The target is the UPF0102 protein KBB85_00630 from a Patescibacteria group organism, a member of an uncharacterized protein family; the sequence shown may be one domain of it.

Target sequence: MKSGSQKPKNKPKDRRRIEAGRLGEEEAAAFLITQGFRVVAKNWRCRLGEIDLIIKKDQEIRFVEVKFRKTHSFGYPEASVTRKKLSHLQAAAEIWLRQQLIIPPRYQFDVVAISLLTPQTPLQIEWIQGV

The site combines strand residues (Arg38 to Lys42, Trp44, Lys56 and Ile61), loop residues (Asn43, Gln59 and Gln100 to Pro105) and two helix residues (Ile33 and Gln99). Facing it is an antibody Fv, whose residues are numbered sequentially along each chain.

Starting design: VH: QVQLQQWGAGLLKPSETLSLTCGVYGESVSNHAWSWVRQPPGKRLEWIGEIIPGASTNYHPSLKSRVTISLDMSKNQFSLNLTSVTAADTAVYFCARLYLYPRGVLDPWGQGTLVTVSS VL: DIQMTQSPSFVSASVGDRVTITCRASQGISKYLAWYQQKPGKAPKLVIYAASNLHSGVPSRFSGSGSGTEFTLTISSLQPEDFATYYCQHRNSYISFGQGTKLEIK

The predicted pose of the binder on its target:
């Protein structure tokens, strides 16, 4: 969905959205690093889906969906992930877990929503832990 | 399983740039972290650096000013460039896949490339 | 960063012997130590990870133990193919290897 539902066949016209999505993922990673996490993987893909960020802190793993928003609505449903999306995330996460040398004893799914209201406004970040 | 094969020029003159490539087979290069390690003749293994696709690189401080590790997604490869080489850079160079969780281990490794810097 | 020191630097042993190699970290690293085996002219191979977990395909005569700053690799009954150099490894800010322990046939 990160751009692309209206895969309007005009992907060049969506260049700013794509660049903003890329920027959003970079900012989400940077934010989570300030929270004491380290990145394990970015845009990790398998046959069942994609995970935007996989991060660790101690023995804990977080599977993170990053959402880029042009709206100002933090804390509303649009910042959350749908049940269908969560199901795909869980399926991809299980594959990632089976590929590890040690199965993490704790993991969960998080959402980070990034909003840019104007060029002069600082990025606004909402971190929903445990979806 | 994943296999790593490496190539690049093995004989260099001082001040040249070392350039090695590691091909990744059996898995996408974008799905793991990757590392370069070297071993001077008769000496211990020496970590050079690592790259997390799309995210970051991390280099040993003693080499940071001369090292670049890069990815090529279209060819499923990653590479090492080390500028301004001297005789001290003579070593066998290995690429390796890096498991970052929980703390980091290397498996598998490429076959190794001996790089000799002549006088 | 964290320094890894191995002892002894070399071991001379016979087939069938029990061999123990030690690795010491300059700071506590919990259990996060790996052991590698390297034969001449070859790349290292992972033997043990997280101090005591045997990597897939490694014979059960290999075992690892330790936590904190002191770690050991034990080969319970040495085989001809076990003569190699062994390295311990930890990753903190950077990956650090021990200087190696060369295991030679007596």
């Amino acid at each position: 969905m990160k751009s692309g539902s209206q895969k309007p066949k005009n992907k060049p016209k969506d260049r700013r959205r794509i660049e903003a999505g890329r920027l959003g993922e970079e900012e989400a990673a940077a934010f989570l690093i300030t929270q004491g996490f380290r990145v394990v993987a970015k845009n990790w893909r398998c046959r069942l889906g994609e995970i935007d960020l996989i991060i660790k802190k101690d023995q804990e793993i977080r599977f993170v969906e990053v959402k880029f928003r042009k709206t100002h609505s933090f804390g509303y449903p649009e910042a959350s992930v749908t049940r269908k999306k969560l199901s795909h995330l869980q399926a991809a996460a299980e594959i990632w877990l089976r590929q590890q040398l040690i199965i993490p004893p704790r993991y969960q799914f998080d959402v980070v929503a990034i909003s840019l209201l104007t060029p002069q406004t600082p990025l606004q970040i909402e971190w929903i832990q445990g979806v | 399983q994943v296999q790593l094969q490496q190539w690049g020029a093995g004989l260099l003159k001082p001040s040249e740039t070392l350039s090695l490539t590691c091909g990744v087979y059996g898995e996408s290069v974008s799905n793991h972290a990757w590392s370069w390690v070297r071993q001077p003749p008769g000496k211990r293994l020496e970590w050079i650096g690592e790259i997390i696709p799309g995210a970051s690189t991390n280099y040993h401080p003693s080499l940071k000013s001369r090292v670049t590790i890069s990815l090529d997604m279209s060819k499923n490869q990653f590479s090492l460039n080390l500028t301004s080489v001297t005789a001290a850079d003579t070593a066998v160079y290995f690429c390796a896949r890096l498991y970052l969780y929980p703390r980091g281990v290397l498996d598998p490794w490429g076959q190794g490339t001996l790089v000799t810097v002549s006088s | 960063d964290i320094q890894m020191t191995q002892s002894p630097s070399f071991v001379s042993a016979s087939v069938g012997d029990r061999v123990t190699i030690t690795c010491r970290a300059s700071q506590g690293i919990s259990k996060y130590l790996a052991w590698y085996q390297q034969k001449p002219g070859k790349a290292p191979k992972l033997v043990i990870y997280a101090a005591s977990n045997l990597h897939s395909g490694v014979p059960s005569r290999f075992s690892g133990s330790g936590s904190g700053t002191e770690f050991t690799l034990t080969i319970s009954s040495l085989q001809p193919e076990d003569f190699a150099t062994y390295y311990c490894q930890h990753r903190n800010s950077y990956i650090s290897f021990g200087q190696g322990t060369k295991l030679e046939i007596k």

Structures and outcomes alike are computed: a structure prediction model's score for the interface, not a laboratory assay, decides how each variant is labeled. Each round changes the parent, the best design so far.

### Round 1: light-chain Arg91 to Glu

Light-chain Arg91 sits in CDR-L3, where its positive charge lies close to that of the target's Lys56. The substitution reverses the charge. The variant is a better predicted binder and becomes the parent. Glu91 now forms a salt bridge with the target's Arg38, and light-chain Tyr32 gains a hydrogen bond to Gln59. Replacing a repulsion with an attraction is the likely reason.

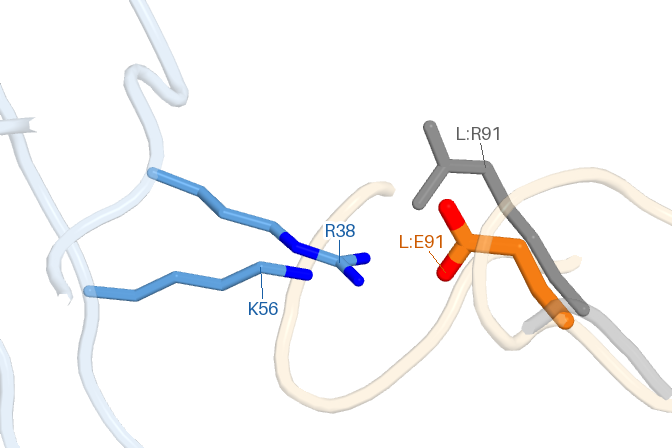
Light-chain Arg91 (gray) to Glu (orange), with the target's Arg38 and Lys56 in blue. These views use one predicted model apiece and draw its polar contacts as dashes; the discussion ignores those that don't recur across predictions.

### Round 2: light-chain Asn92 to Asp

Next door in CDR-L3, the backbone of light-chain Asn92 hydrogen-bonds to the target's Arg38. The substitution adds a negative charge there. The variant ranks level with the parent, which stays. Asp92 holds no steady contact with the target, so the extra charge appears to find no partner.

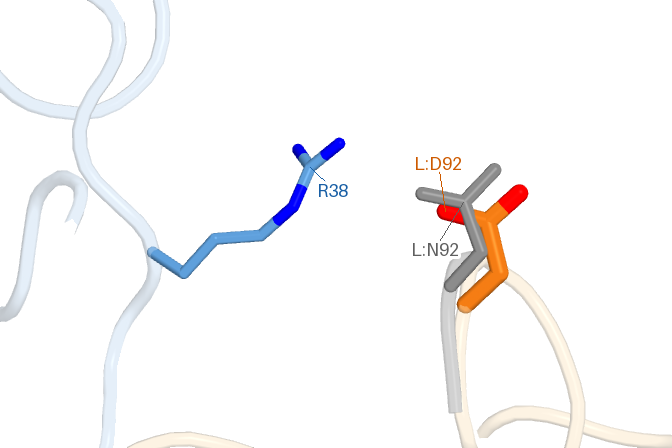
Light-chain Asn92 to Asp, beside the target's Arg38.

### Round 3: heavy-chain Tyr101 to Asn

Heavy-chain Tyr101, in CDR-H3, lies against the target's Gln59, Ile61, Ile102 and Pro104, and its side chain hydrogen-bonds to the backbone of Gln59. Asn is smaller, polar and not aromatic. The variant is expected to be a much weaker binder, and the parent stays. The model no longer places the antibody reliably, so there are no new contacts to read. Losing a large aromatic surface over nonpolar residues probably accounts for this.

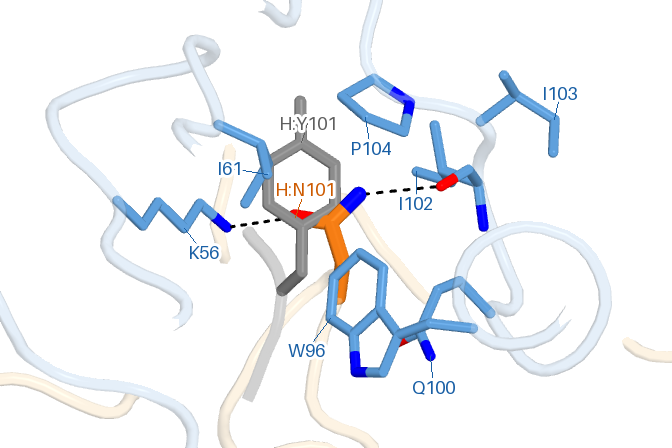
Heavy-chain Tyr101 to Asn, among the target's Lys56, Ile61, Trp96, Gln100, Ile102, Ile103 and Pro104.

### Round 4: heavy-chain Arg103 to Thr

Heavy-chain Arg103, also in CDR-H3, has its positive charge near that of the target's Arg38. Thr removes the charge, and with it an apparent repulsion. Even so, the variant ranks far lower, and the parent stays. Thr103 hydrogen-bonds with Lys56, and heavy-chain Tyr101 picks up contacts with Gln100, Leu101 and Pro105. Meanwhile, heavy-chain Asn31 loses its hydrogen bonds to Trp44 and Arg45, and heavy-chain Ala55 leaves Lys42. Those losses fit the result, but the contacts do not explain why Arg103 matters so much.

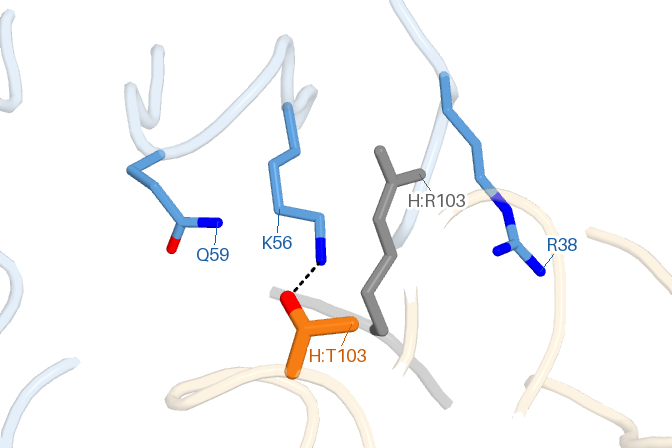
Heavy-chain Arg103 to Thr, near the target's Arg38, Lys56 and Gln59.

### Round 5: heavy-chain Pro102 to Leu

Heavy-chain Pro102 lies between those two positions in CDR-H3. Its backbone hydrogen-bonds to the target's Lys56 while its ring rests on Ile102. Leu is also nonpolar, but more flexible. The variant is a far poorer predicted binder, so the parent stays. No trustworthy placement emerges. Since Leu keeps the oily character, the rigidity of Pro may be what the loop needs here.

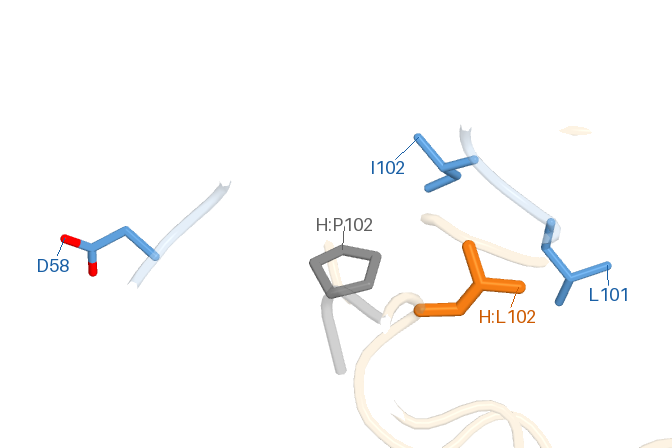
Heavy-chain Pro102 to Leu, laid onto the earlier design's pose, with the target's Asp58, Leu101 and Ile102.

### Round 6: light-chain Tyr49 to Val

Light-chain Tyr49 is a framework residue. It lies against the target's Leu101 and Ile102, and its side chain hydrogen-bonds to the backbone of Leu101. Val is smaller and cannot make that bond. The variant ranks higher than the parent and replaces it. Val49 still covers Ile102, now joined by light-chain Asn53. Heavy-chain Val105 loses Leu101, and light-chain Tyr32 loses its bond to Gln59. A compact nonpolar side chain plausibly suits Ile102, though the contact changes alone do not make the gain obvious.

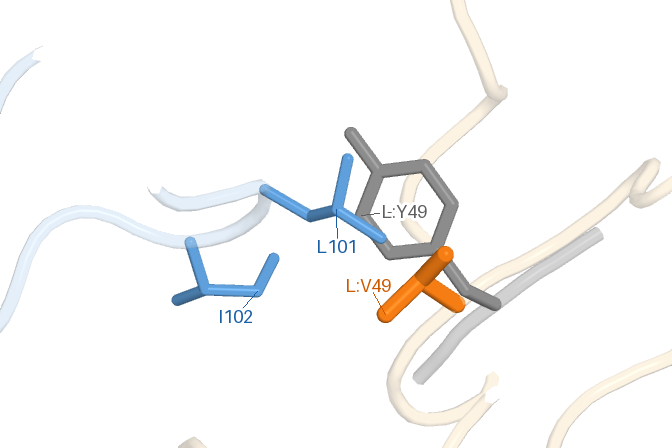
Light-chain Tyr49 to Val, against the target's Leu101 and Ile102.

### Round 7: heavy-chain Gly54 to Ser, light-chain Tyr32 to Gln, light-chain Glu91 to Arg

Three substitutions come together. The backbone of heavy-chain Gly54, in CDR-H2, hydrogen-bonds to the target's Lys42; light-chain Tyr32, in CDR-L1, grazes Gln59; and light-chain Glu91 holds its salt bridge with Arg38. The variant is expected to be a far weaker binder, and the parent stays. The antibody has no dependable position on the target. Restoring a positive charge near Arg38 may contribute, but the three effects cannot be separated.

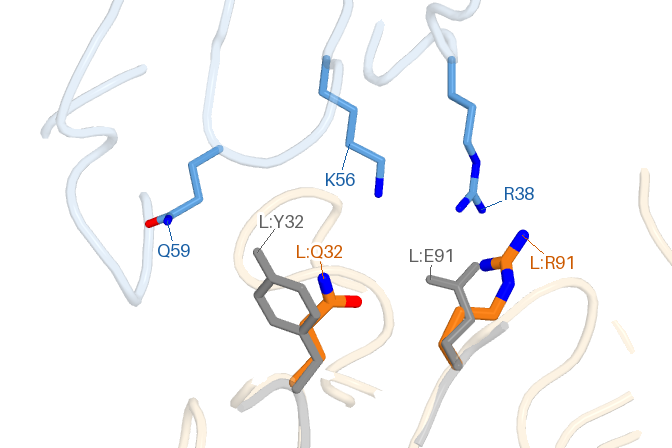
Light-chain Glu91 to Arg and Tyr32 to Gln, laid onto the earlier design's pose, with the target's Arg38, Lys56 and Gln59.

### Round 8: heavy-chain Pro53 to Phe, heavy-chain Tyr101 to Asn, light-chain Glu91 to Gln

Heavy-chain Pro53, in CDR-H2, just reaches the target's Lys42. Heavy-chain Tyr101 still covers the patch around Ile61, Ile102 and Pro104, and light-chain Glu91 still pairs with Arg38. Against the parent, which stays, this variant ranks far lower, again without a reliable pose. Tyr101 to Asn gave the same large drop by itself in round 3, so it may be enough to explain this one; the other two remain untested alone.

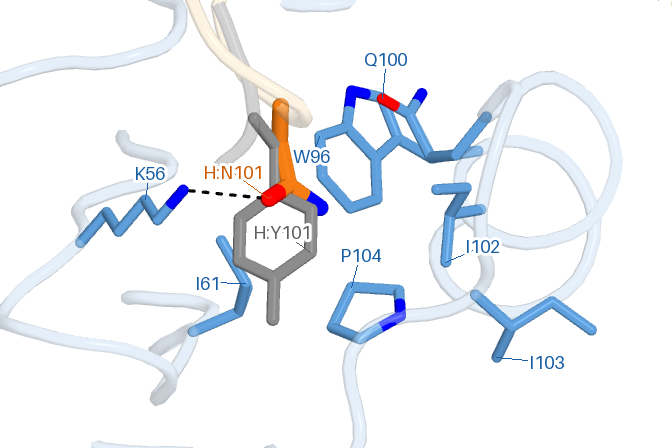
Heavy-chain Tyr101 to Asn, among the target's Lys56, Ile61, Trp96, Gln100, Ile102, Ile103 and Pro104.

### Round 9: heavy-chain Asn31 to Ser, Pro53 to Asp, Ala55 to Tyr

Heavy-chain Asn31, in CDR-H1, lies against the target's Trp44, hydrogen-bonds to it through its backbone, and reaches the backbone of Arg45 with its side chain. In CDR-H2, Pro53 skims Lys42 and Ala55 rests on it. The combination is a far poorer predicted binder, and the parent stays. Asp53 does gain a salt bridge with Lys42, but Ser31 keeps only the backbone bond, Tyr55 merely brushes Ser3 and Gly4, and Gly54 loses its bond to Lys42. One new charge pair apparently does not repay the other changes.

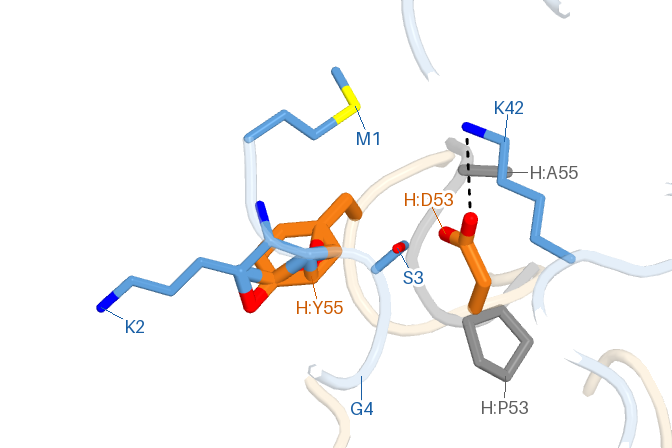
Heavy-chain Pro53 to Asp and Ala55 to Tyr, the old binder laid onto the new pose, with the target's Met1, Lys2, Ser3, Gly4 and Lys42.

### Round 10: heavy-chain Tyr99 to Phe

Heavy-chain Tyr99, in CDR-H3, lies against the target's Leu101. Phe keeps the ring and drops only the hydroxyl. The prediction is essentially unchanged, and the parent stays. Phe99 covers Leu101 just as Tyr did, which suggests that the ring matters here and the hydroxyl does not.

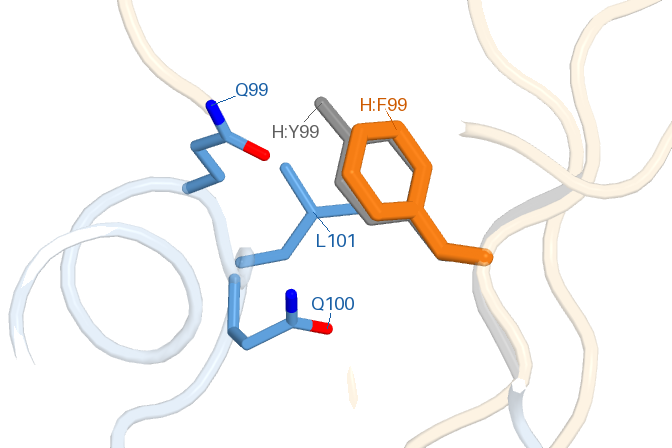
Heavy-chain Tyr99 to Phe, near the target's Gln99, Gln100 and Leu101.

### Round 11: heavy-chain Asn31 to Asp, heavy-chain Gly54 to Leu, light-chain Asn92 to Gln

Heavy-chain Asn31 holds Trp44 and Arg45 as before, the backbone of heavy-chain Gly54 bonds to Lys42, and light-chain Asn92 grazes Arg38. This variant ranks lower, by a plain margin, and the parent stays. Leu54 keeps the backbone bond and adds contact with Lys42 and Asn43. Asp31, however, retains only its backbone bond to Trp44, and Gln92 touches nothing steadily. The lost side-chain contacts at position 31 are a possible reason, though not an isolated one.

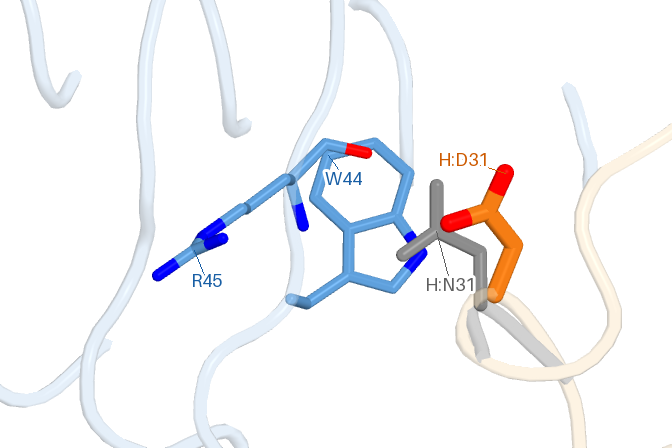
Heavy-chain Asn31 to Asp, beside the target's Trp44 and Arg45.

### Round 12: heavy-chain Ile52 to Pro, Leu100 to Ala, Arg103 to Leu

In CDR-H2, heavy-chain Ile52 brushes the target's Val39, Val40 and Ala41. In CDR-H3, Leu100 lies on Val40 and bonds through its backbone to Lys56, while Arg103 sits near Arg38. The variant is expected to be a much weaker binder; the parent stays. Ala100 keeps both kinds of contact, Pro52 and Leu103 make only glancing ones, and light-chain Val49 comes away from Ile102. Arg103 proved sensitive in round 4, so its loss may weigh here too.

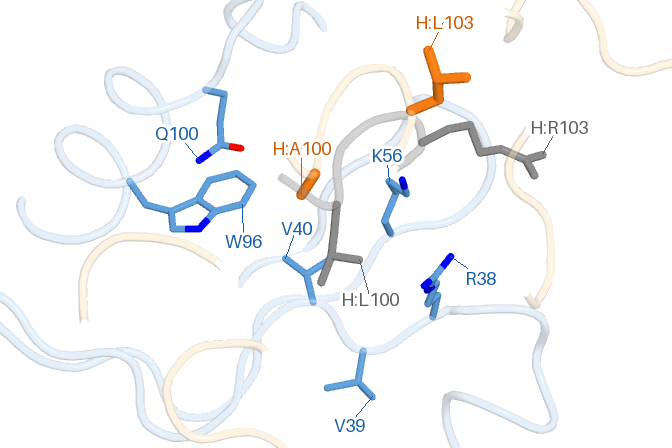
Heavy-chain Leu100 to Ala and Arg103 to Leu, near the target's Arg38, Val39, Val40, Lys56, Trp96 and Gln100.

### Round 13: heavy-chain His32 to Asp, Ala55 to Ser, Arg103 to Glu

Heavy-chain His32, in CDR-H1, barely reaches the target's Gln99; Ala55 rests on Lys42; and Arg103 remains near Arg38. Glu at 103 would put opposite charges close together. The variant nevertheless ranks far below the parent, which stays, and no confident arrangement is found. The contacts give no explanation, but Arg103 has now been replaced in three losing variants.

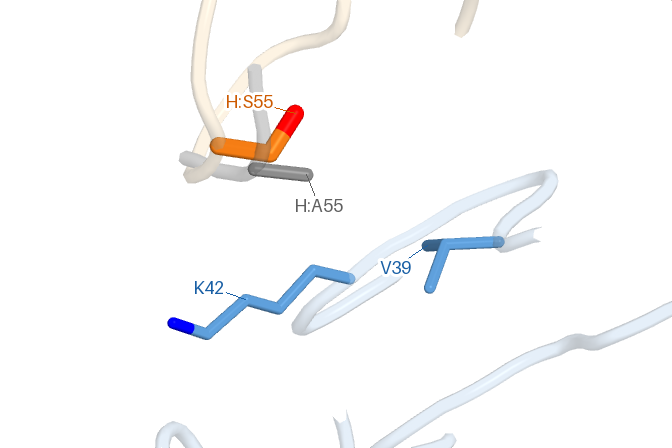
Heavy-chain Ala55 to Ser, laid onto the earlier design's pose, with the target's Val39 and Lys42.

### Round 14: heavy-chain Ile52 to Thr, Gly54 to Asp, Tyr99 to Phe

Heavy-chain Ile52 skims Val39, Val40 and Ala41, the backbone of Gly54 bonds to Lys42, and Tyr99 covers Leu101. Together these substitutions give a better predicted binder, which becomes the parent. The antibody shifts on the target. Asp54 now lies against Val39, Thr52 grazes Arg38 and Val39, and Phe99 stays on Leu101. Heavy-chain Ser30 gains hydrogen bonds and packing at Lys42, while Asn31 loses its hydrogen bonds and Ala55 its contact. An acidic residue near this basic stretch may help, but Asp54 shows no salt bridge. Phe99 alone was neutral in round 10; the credit cannot be divided further.

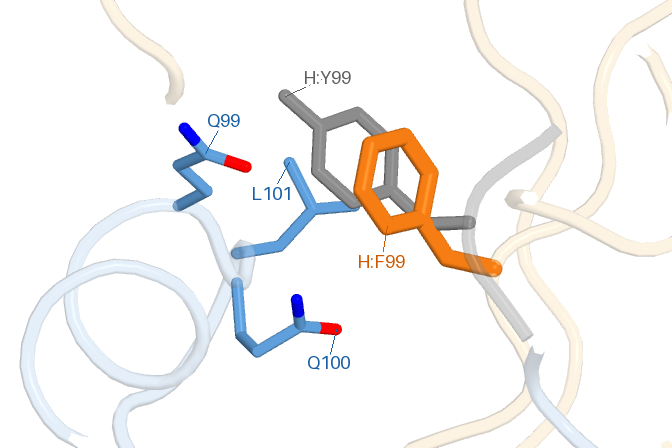
Heavy-chain Tyr99 to Phe, near the target's Gln99, Gln100 and Leu101.

### Round 15: heavy-chain Thr52 to Met, heavy-chain Pro102 to Tyr, light-chain Glu91 to Gln

Heavy-chain Thr52 has only slight contact with Arg38 and Val39. The backbone of heavy-chain Pro102 now bonds to both Lys56 and Gln59, with its ring on Ile102, and light-chain Glu91 pairs with Arg38. The variant is a far poorer predicted binder, leaving the parent in place, and its pose is unreliable. Loss of Pro102 and of the charge at 91 are both plausible causes, but neither is isolated.

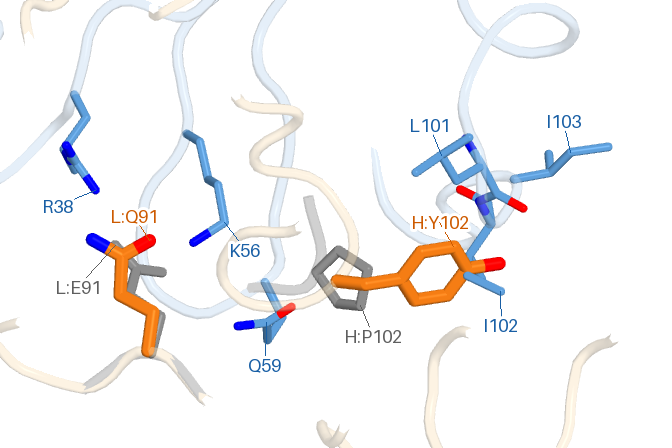
Heavy-chain Pro102 to Tyr and light-chain Glu91 to Gln, laid onto the earlier design's pose, with the target's Arg38, Lys56, Gln59, Leu101, Ile102 and Ile103.

### Round 16: heavy-chain Arg103 to Lys

In the shifted pose, heavy-chain Arg103 only grazes the target's Gln59. Lys keeps the positive charge on a different side chain. The two designs rank about equally, so the parent stays. Lys103 grazes Gln59 in the same way, and the preserved charge is the likeliest reason that little changes.

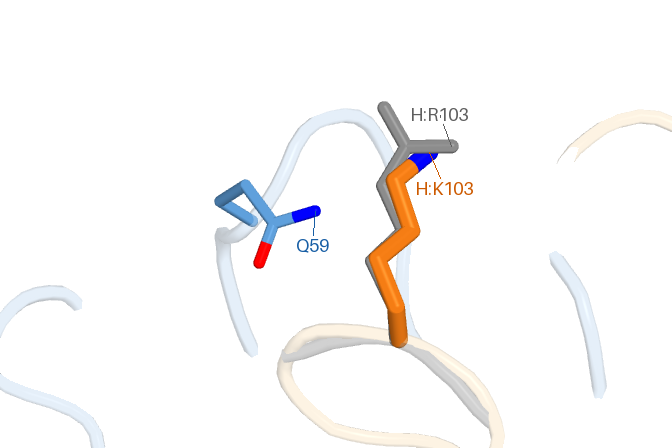
Heavy-chain Arg103 to Lys, beside the target's Gln59.

### The final design

The best design is the round 14 variant. It carries light-chain Glu91 and Val49 with heavy-chain Thr52, Asp54 and Phe99, and ranks far higher than the starting design, with a confidently predicted interface.

Final design: VH: QVQLQQWGAGLLKPSETLSLTCGVYGESVSNHAWSWVRQPPGKRLEWIGEITPDASTNYHPSLKSRVTISLDMSKNQFSLNLTSVTAADTAVYFCARLFLYPRGVLDPWGQGTLVTVSS VL: DIQMTQSPSFVSASVGDRVTITCRASQGISKYLAWYQQKPGKAPKLVIVAASNLHSGVPSRFSGSGSGTEFTLTISSLQPEDFATYYCQHENSYISFGQGTKLEIK

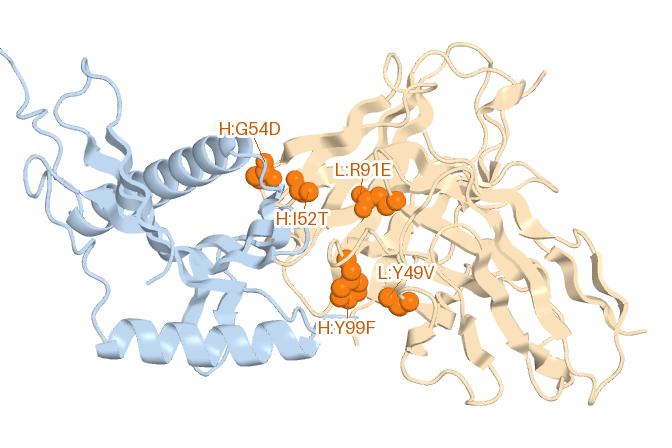
The whole final complex, target pale blue and binder pale orange, with the side chains that differ from the start as orange spheres.

### What this target wants from a binder

The predictions favor an aromatic and nonpolar CDR-H3 over the target's Ile61, Leu101, Ile102 and Pro104. Heavy-chain Tyr101 is the clearest requirement, since Asn fails there even alone. Pro102 should stay: Leu fails alone, and Tyr fails in company. At 99, Tyr and Phe serve equally well, and light-chain position 49 favors compact Val over Tyr.

The target's Arg38 favors a negative charge opposite it. Light-chain Glu91 supplies one, improving on Arg by itself; Gln appears only in losing combinations. Heavy-chain Glu50, never varied, also pairs with Arg38 in the final model. Acid is not welcome everywhere, though: light-chain Asp92 gains nothing, and heavy-chain Asp53 sits in a losing combination despite its salt bridge with Lys42.

Heavy-chain position 103 favors a positive charge. Lys matches Arg, Thr fails alone, and Leu and Glu fail in combinations, for reasons the contacts leave unclear. In CDR-H2, Thr52 and Asp54 are favored as a set with Phe99, without proof of what each contributes. Changes at heavy-chain Asn31 and Ala55 appear only in losing combinations, so caution there is sensible but unproven.